Student: What is the starting design, and how does it sit on its target?

The target is a Pseudomonas lysozyme inhibitor: MKLTPSLLLGTLFTCCALQATAADQYLPDLVQKAPYKAAYAKMLVLPEWISQAKGTATPLRKVKLGDDTVLVGNVCKPHDCKDNQLVVVFNAKGTQSWGLLATREDSDGAFEKHYLGSPSEAVRALLETTFERDNPDD

The binder is a nanobody: QVQLQESGGGLVQAGGSLRLSCKASGITIGINMMTWYRQAPGKERELVALITSRGRIRTVDSVKGRFTISRDNVQNTVYLEMNNLKPEDTAVYYCNANDLWKFEQYWGQGTQVTVSS

Predicted complex (target, then binder):
Amino acid sequence: MKLTPSLLLGTLFTCCALQATAADQYLPDLVQKAPYKAAYAKMLVLPEWISQAKGTATPLRKVKLGDDTVLVGNVCKPHDCKDNQLVVVFNAKGTQSWGLLATREDSDGAFEKHYLGSPSEAVRALLETTFERDNPDD
Amino acid sequence: QVQLQESGGGLVQAGGSLRLSCKASGITIGINMMTWYRQAPGKERELVALITSRGRIRTVDSVKGRFTISRDNVQNTVYLEMNNLKPEDTAVYYCNANDLWKFEQYWGQGTQVTVSS
């Protein structure tokens, strides 16, 4: 009968559920597809003291850097400030931001430092110098 | 009161070397971030190299391995040693100081470097 009803064709097109198959052997391909896309995005959420700057901070500062004026700020992890710090720079318009995340396992160790937002050498130096001013023993 | 005076610029053939000096007065270079910038005609001023108060050095990729920043805290002078110069290095070179305690920046007047092909 032909009639393969729409249901049977729908069953055949339910093979589209195979688009998240083992043939997708690479992470870049997988994370473009449900349900992996949402789970992957959720995993990328940083702790709130980083992602929302929810922590202890000092007042923002305007700093001239070459021909630019930038805004410099900081935040650290509540109750663990010595070992978990974030320095942030914004361009004058606030449309671009860069950071230096500095963490260590204990106060006797060296900081692990990570630049955020692909800062230029000038901004990297400003981030580092700001960190060093706040951490004179390191 | 704060003055940064550059010297050592000039005309040099490609492949040659120059040493720029920045003599400071009114500030102590050893507690400032000291930076060399350059500006070619028709272009924005760009960072070349810097040295922080702790002596950390950063150099842009276009001059890395060819230019070296250093300082002499006794003479209160910052240097830029420029080797293997290329025509694209032709620019006015400026000394810059960032006083992090006062949140202030100071500029020198610049010294011309011209690299002939």

Tutor: Structures and outcomes alike are computed, with each effect inferred by comparing predicted interfaces, so nothing here is measured. Numbering runs sequentially along each chain.

The nanobody's CDR2 lies along the target helix spanning E121 to R133, where binder R56 and R58 pair with glutamates. CDR3 reaches between that helix and the target strand from R61 to L65. Framework residues Y37, R45 and W107 meet the target loop at G66 and D67.

Student: The first round is W101R+Q105K, in CDR3. W101 grazes target R133, while Q105 rests against target K64 and G66 and hydrogen-bonds to the G66 backbone. Is affinity likely to rise or fall?

Tutor: It is likely to fall, so the starting design remains the current lead. The variant has no reliable pose. Positive charges near target R133 and K64 could be repelled, but neither edit is tested alone.

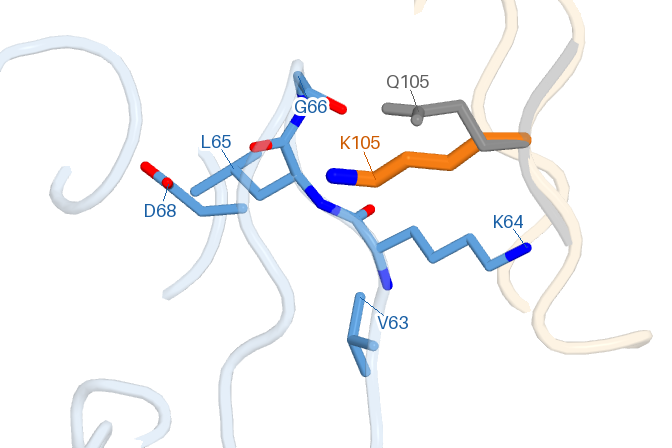
Q105K laid onto the earlier pose near target K64 and G66, with the old side chain gray, the new one orange and target residues blue. Throughout, dashed lines are the polar contacts of just the one model drawn; some don't hold up in repeat predictions, and the text doesn't count them.

Student: Next is L100Y. L100 touches target T129, and its backbone hydrogen-bonds to R133. Is this an improvement?

Tutor: No, it is a predicted step backward and is dropped. The binder's placement becomes uncertain, perhaps because tyrosine's large, polar-tipped ring fits poorly here.

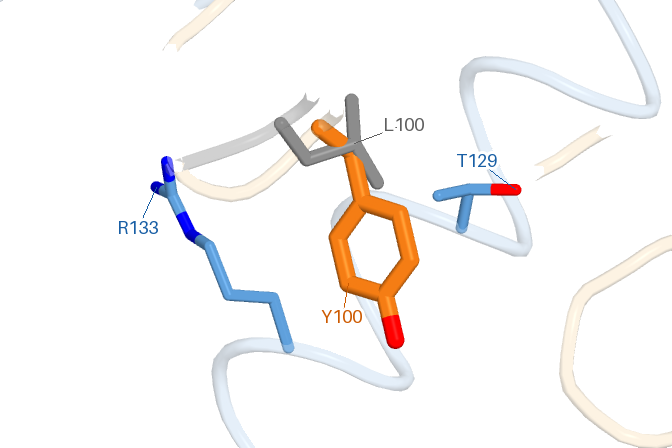
L100Y beside target T129 and R133.

Student: F103G removes a CDR3 ring that lies against target R61 and R133. True or false: it binds less tightly?

Tutor: False; it is predicted to bind more tightly and becomes the current lead. G103 forms a backbone-to-backbone hydrogen bond with target K64. Binder L100 gains a backbone bond to target R61 and contact with L126, while binder R54 gains a salt bridge to E132 and loses its bond to N135. Removing the ring probably lets CDR3 settle against the strand.

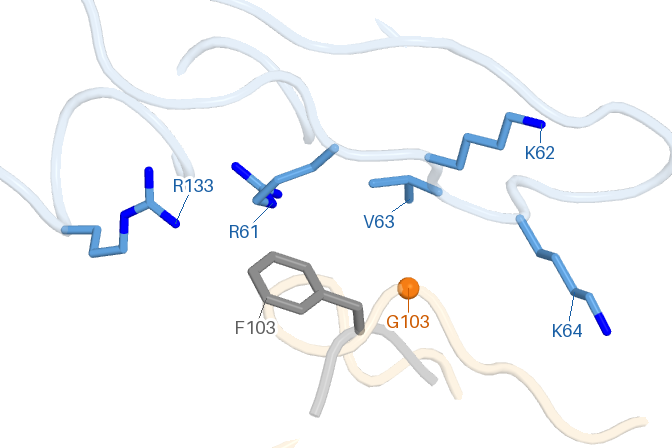
F103G beside target R61, K64 and R133.

Student: With G103 in place, W101 leans on target R133. Is W101F a stronger binder?

Tutor: No, it is expected to bind about as well, so W101 stays. Phenylalanine also meets R133, suggesting that either ring can supply this contact.

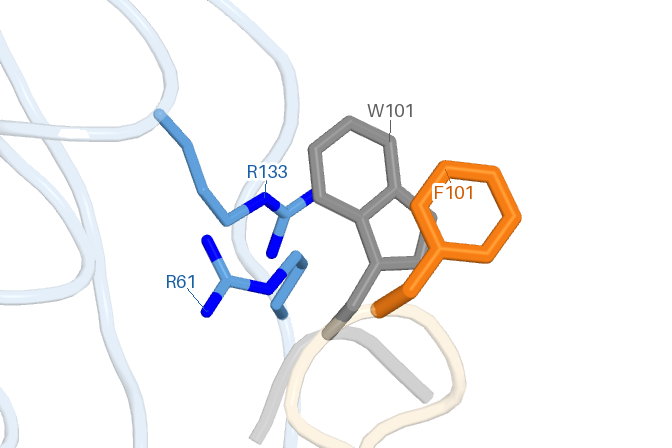
W101F beside target R61 and R133.

Student: Now R56K+W101I. In CDR2, R56 makes a salt bridge with target E132, and W101 still touches R133. Would affinity go up or down?

Tutor: It likely goes up, and both edits enter the current lead. K56 pairs with target E128 and E132, despite lying near the positive K113. I101 touches target T129 and R133, and its backbone bonds to R61. Better charge pairing or a closer loop fit could each explain the gain.

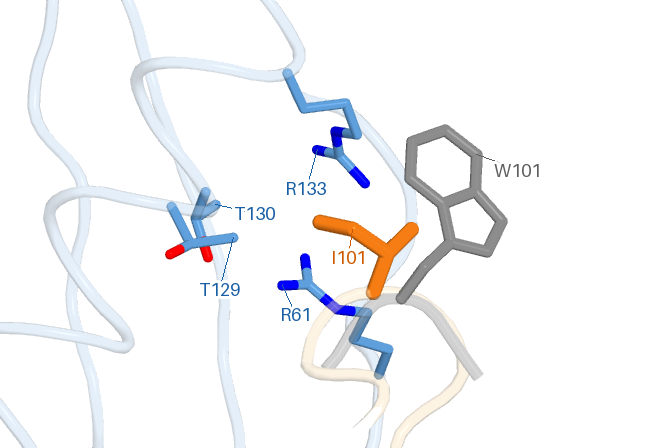
W101I beside target R61, T129 and R133.

Student: Then comes D99N+L100F+I101F. D99 has no lasting target contact. L100 touches target L126 and T129, I101 touches T129 and R133, and both backbones bond to R61. Does this improve on the current lead?

Tutor: No, the prediction is a setback, so none is kept. N99 makes no steady contact, and F100 additionally reaches target V63 and L65. However, F101 retains only R133, and binder G103 loses its bond to K64. The rings may crowd the loop away from the strand.

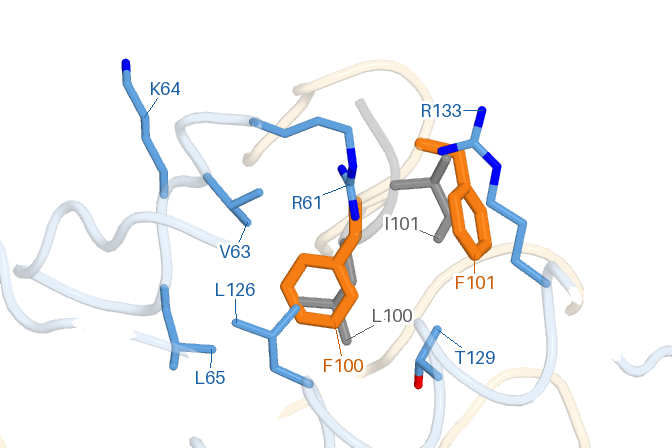
L100F+I101F beside target R61, V63, L65, T129 and R133.

Student: What about R54H+T59I+L100V? In CDR2, R54 forms a salt bridge with target E132 and bonds to the P136 backbone, while T59 brushes E121. L100 sits against L126 and T129. True or false: binding weakens?

Tutor: True, it is predicted to bind far less tightly, and the edits are discarded. H54 hydrogen-bonds to E132 but lacks the salt bridge and the P136 bond. I59 has no steady contact. V100 keeps leucine's partners, yet binder I101 loses target R61 and T129. The damage could come from either loop.

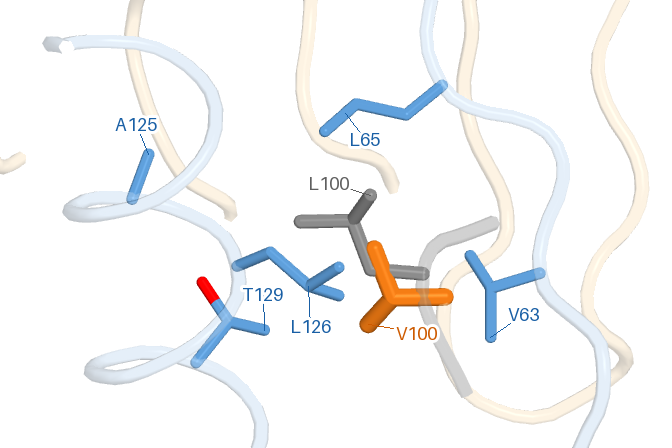
L100V beside target L126 and T129.

Student: Now I101F alone, replacing the isoleucine that touches target T129 and R133 and bonds through its backbone to R61. Is it stronger?

Tutor: No, it is modelled as weaker, so I101 stays. F101 still touches T129 and R133 but loses the R61 bond. In this version of the loop, the ring may shift the backbone.

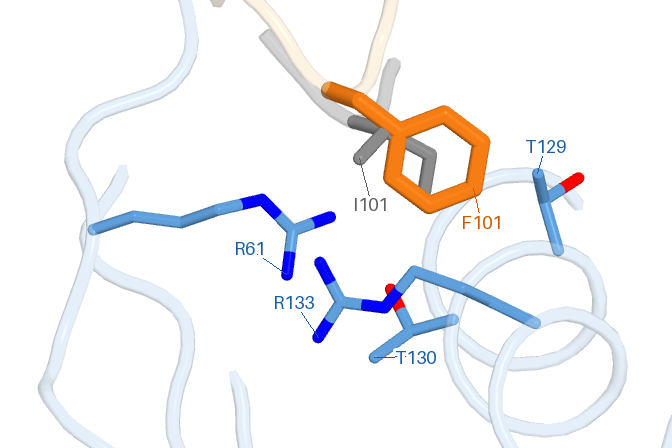
I101F beside target R61, T129 and R133.

Student: Next is N32Y+L100F. N32, in CDR1, has no regular target contact, and L100 meets target L126 and T129. Is affinity gained or lost?

Tutor: A loss is likely, and the current lead stands. Y32 has no steady partner either. F100 adds target V63 and L65, and binder R54 now rests against P136, but I101 loses R61 and T129. The ring at 100 may displace its neighbour.

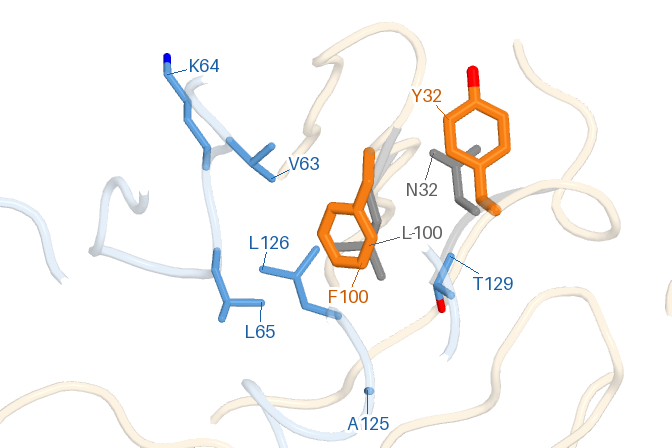
N32Y+L100F, with target V63, L65, L126 and T129 shown.

Student: In L50K+T59D+G103A, the old L50 lies against target A125, T59 skims E121, and G103 bonds to the K64 backbone. Is that an improvement?

Tutor: No, it is a large predicted step backward and is set aside. No trustworthy pose emerges. Lysine puts charge on a nonpolar contact, aspartate may repel E121, and alanine could alter the loop, but their effects cannot be separated.

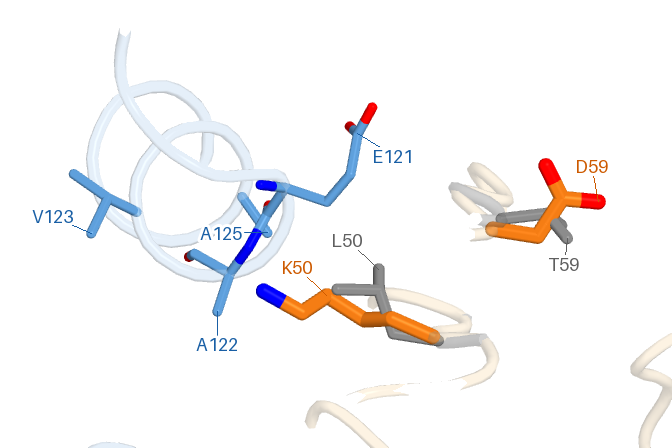
L50K+T59D laid onto the earlier pose near target E121 and A125.

Student: R54K replaces the arginine that pairs with target E132 and bonds to the P136 backbone. True or false: it binds less tightly?

Tutor: False; predicted binding is roughly equal, and R54 stays. K54 touches E132 without the salt bridge or the P136 bond, so those interactions appear dispensable, at least with lysine here.

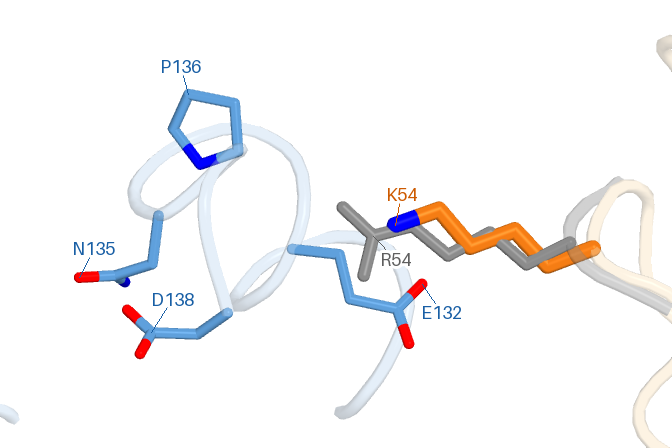
R54K beside target E132 and P136.

Student: Now L100F by itself, where leucine touches target L126 and T129. Is it a stronger binder?

Tutor: No, it is predicted to be weaker, so leucine is retained. F100 again reaches target V63 and L65, and binder M33 gains contact with A125, but I101 again loses R61 and T129. This edit alone suffices for that disruption, suggesting that extra bulk at 100 costs more than it contributes.

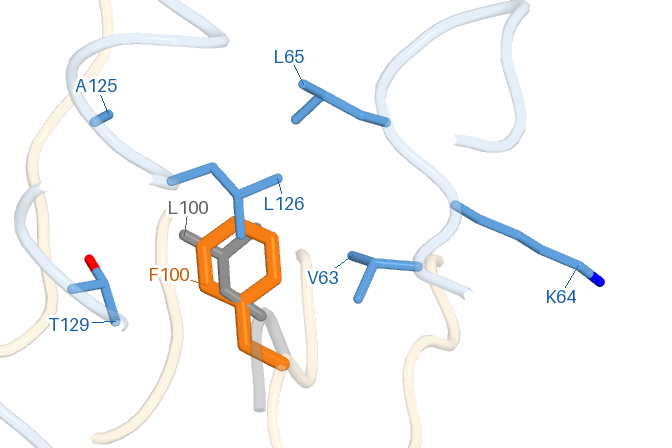
L100F beside target V63, L65, L126 and T129.

Student: I101E puts an acid where isoleucine touches target T129 and R133 and makes its backbone bond to R61. Should affinity rise or fall?

Tutor: It is expected to fall, and I101 stays. E101 only rests against R133, with no salt bridge, and loses R61 and T129. Despite the nearby arginines, this site seems to prefer a nonpolar side chain.

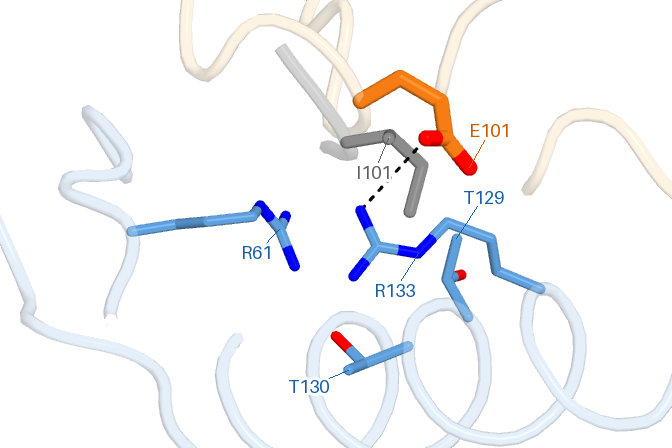
I101E beside target R61, T129 and R133.

Student: Next is N32Y+I101F+G103D. N32 has no steady partner, I101 meets target R61, T129 and R133, and G103 bonds to the K64 backbone. Does this improve on the current lead?

Tutor: Yes, it is a predicted improvement, and all three edits are carried forward. Y32 still has no steady contact. F101 lacks the backbone bond but lies against target R61, T129, T130 and R133. D103 touches K64 and hydrogen-bonds to its backbone. Since I101F alone fares worse, D103 may hold the loop in a shape that suits the ring, though no variant isolates it or rules out help from Y32.

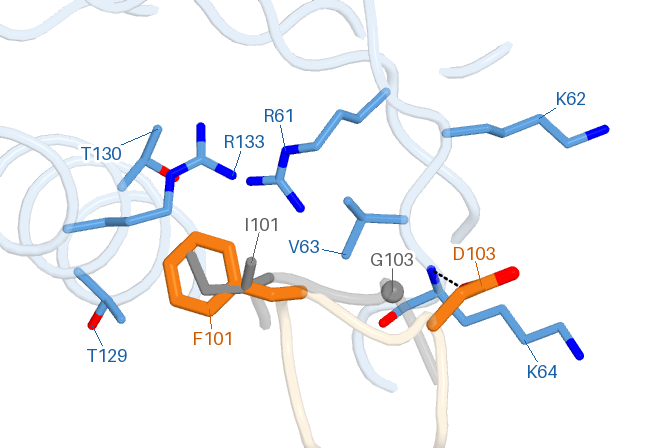
I101F+G103D beside target R61, K64, T129, T130 and R133.

Student: Then N98D+F101W. N98, in CDR3, hydrogen-bonds to the target's K64 backbone, and F101 sits among R61, T129, T130 and R133. True or false: binding weakens?

Tutor: True, it is predicted to bind far less tightly, so neither edit is kept. The pose is too uncertain to read. Aspartate lacks asparagine's hydrogen-bond donor, and tryptophan may be too large for this arrangement, although the earlier loop accommodates it. Either could be responsible.

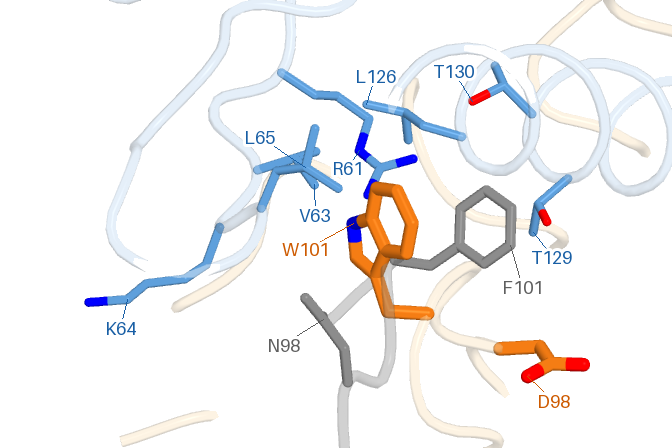
N98D+F101W beside target R61, K64, T129 and T130.

Student: Which design is best overall?

Tutor: The one from round fourteen, which is N32Y+R56K+W101F+F103D relative to the start. Its predicted binding is far better than the starting design's, with moderate confidence in the interface.

Its sequence is: QVQLQESGGGLVQAGGSLRLSCKASGITIGIYMMTWYRQAPGKERELVALITSRGKIRTVDSVKGRFTISRDNVQNTVYLEMNNLKPEDTAVYYCNANDLFKDEQYWGQGTQVTVSS

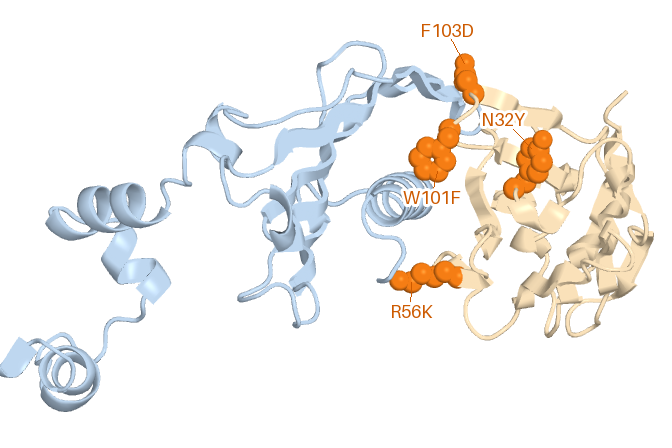
The final complex, with the target pale blue, the binder pale orange and side chains that differ from the start as orange spheres.

Student: So what does this target want from a binder?

Tutor: The predictions favor a CDR3 that hydrogen-bonds along the target strand while fitting nonpolar side chains against the helix. That means leucine at binder position 100, against L126 and T129, and a nonpolar residue at 101, with isoleucine suiting the G103 loop and phenylalanine the design with D103. At 103, glycine or aspartate bonds to the K64 backbone. Binder N98 and Q105 add bonds to K64 and G66.

In CDR2, the favored designs keep positive residues at 56 and 58 facing the helix's glutamates, arginine or lysine at 54, and leucine at 50 against A125. Framework Y37 and W107 cover target G66, while R45 pairs with D67.

The predictions argue against aromatic rings at 100, glutamate at 101 and the original phenylalanine at 103. New charges at 50, 59, 98 and 105 are also suspect, though each appears only alongside other edits.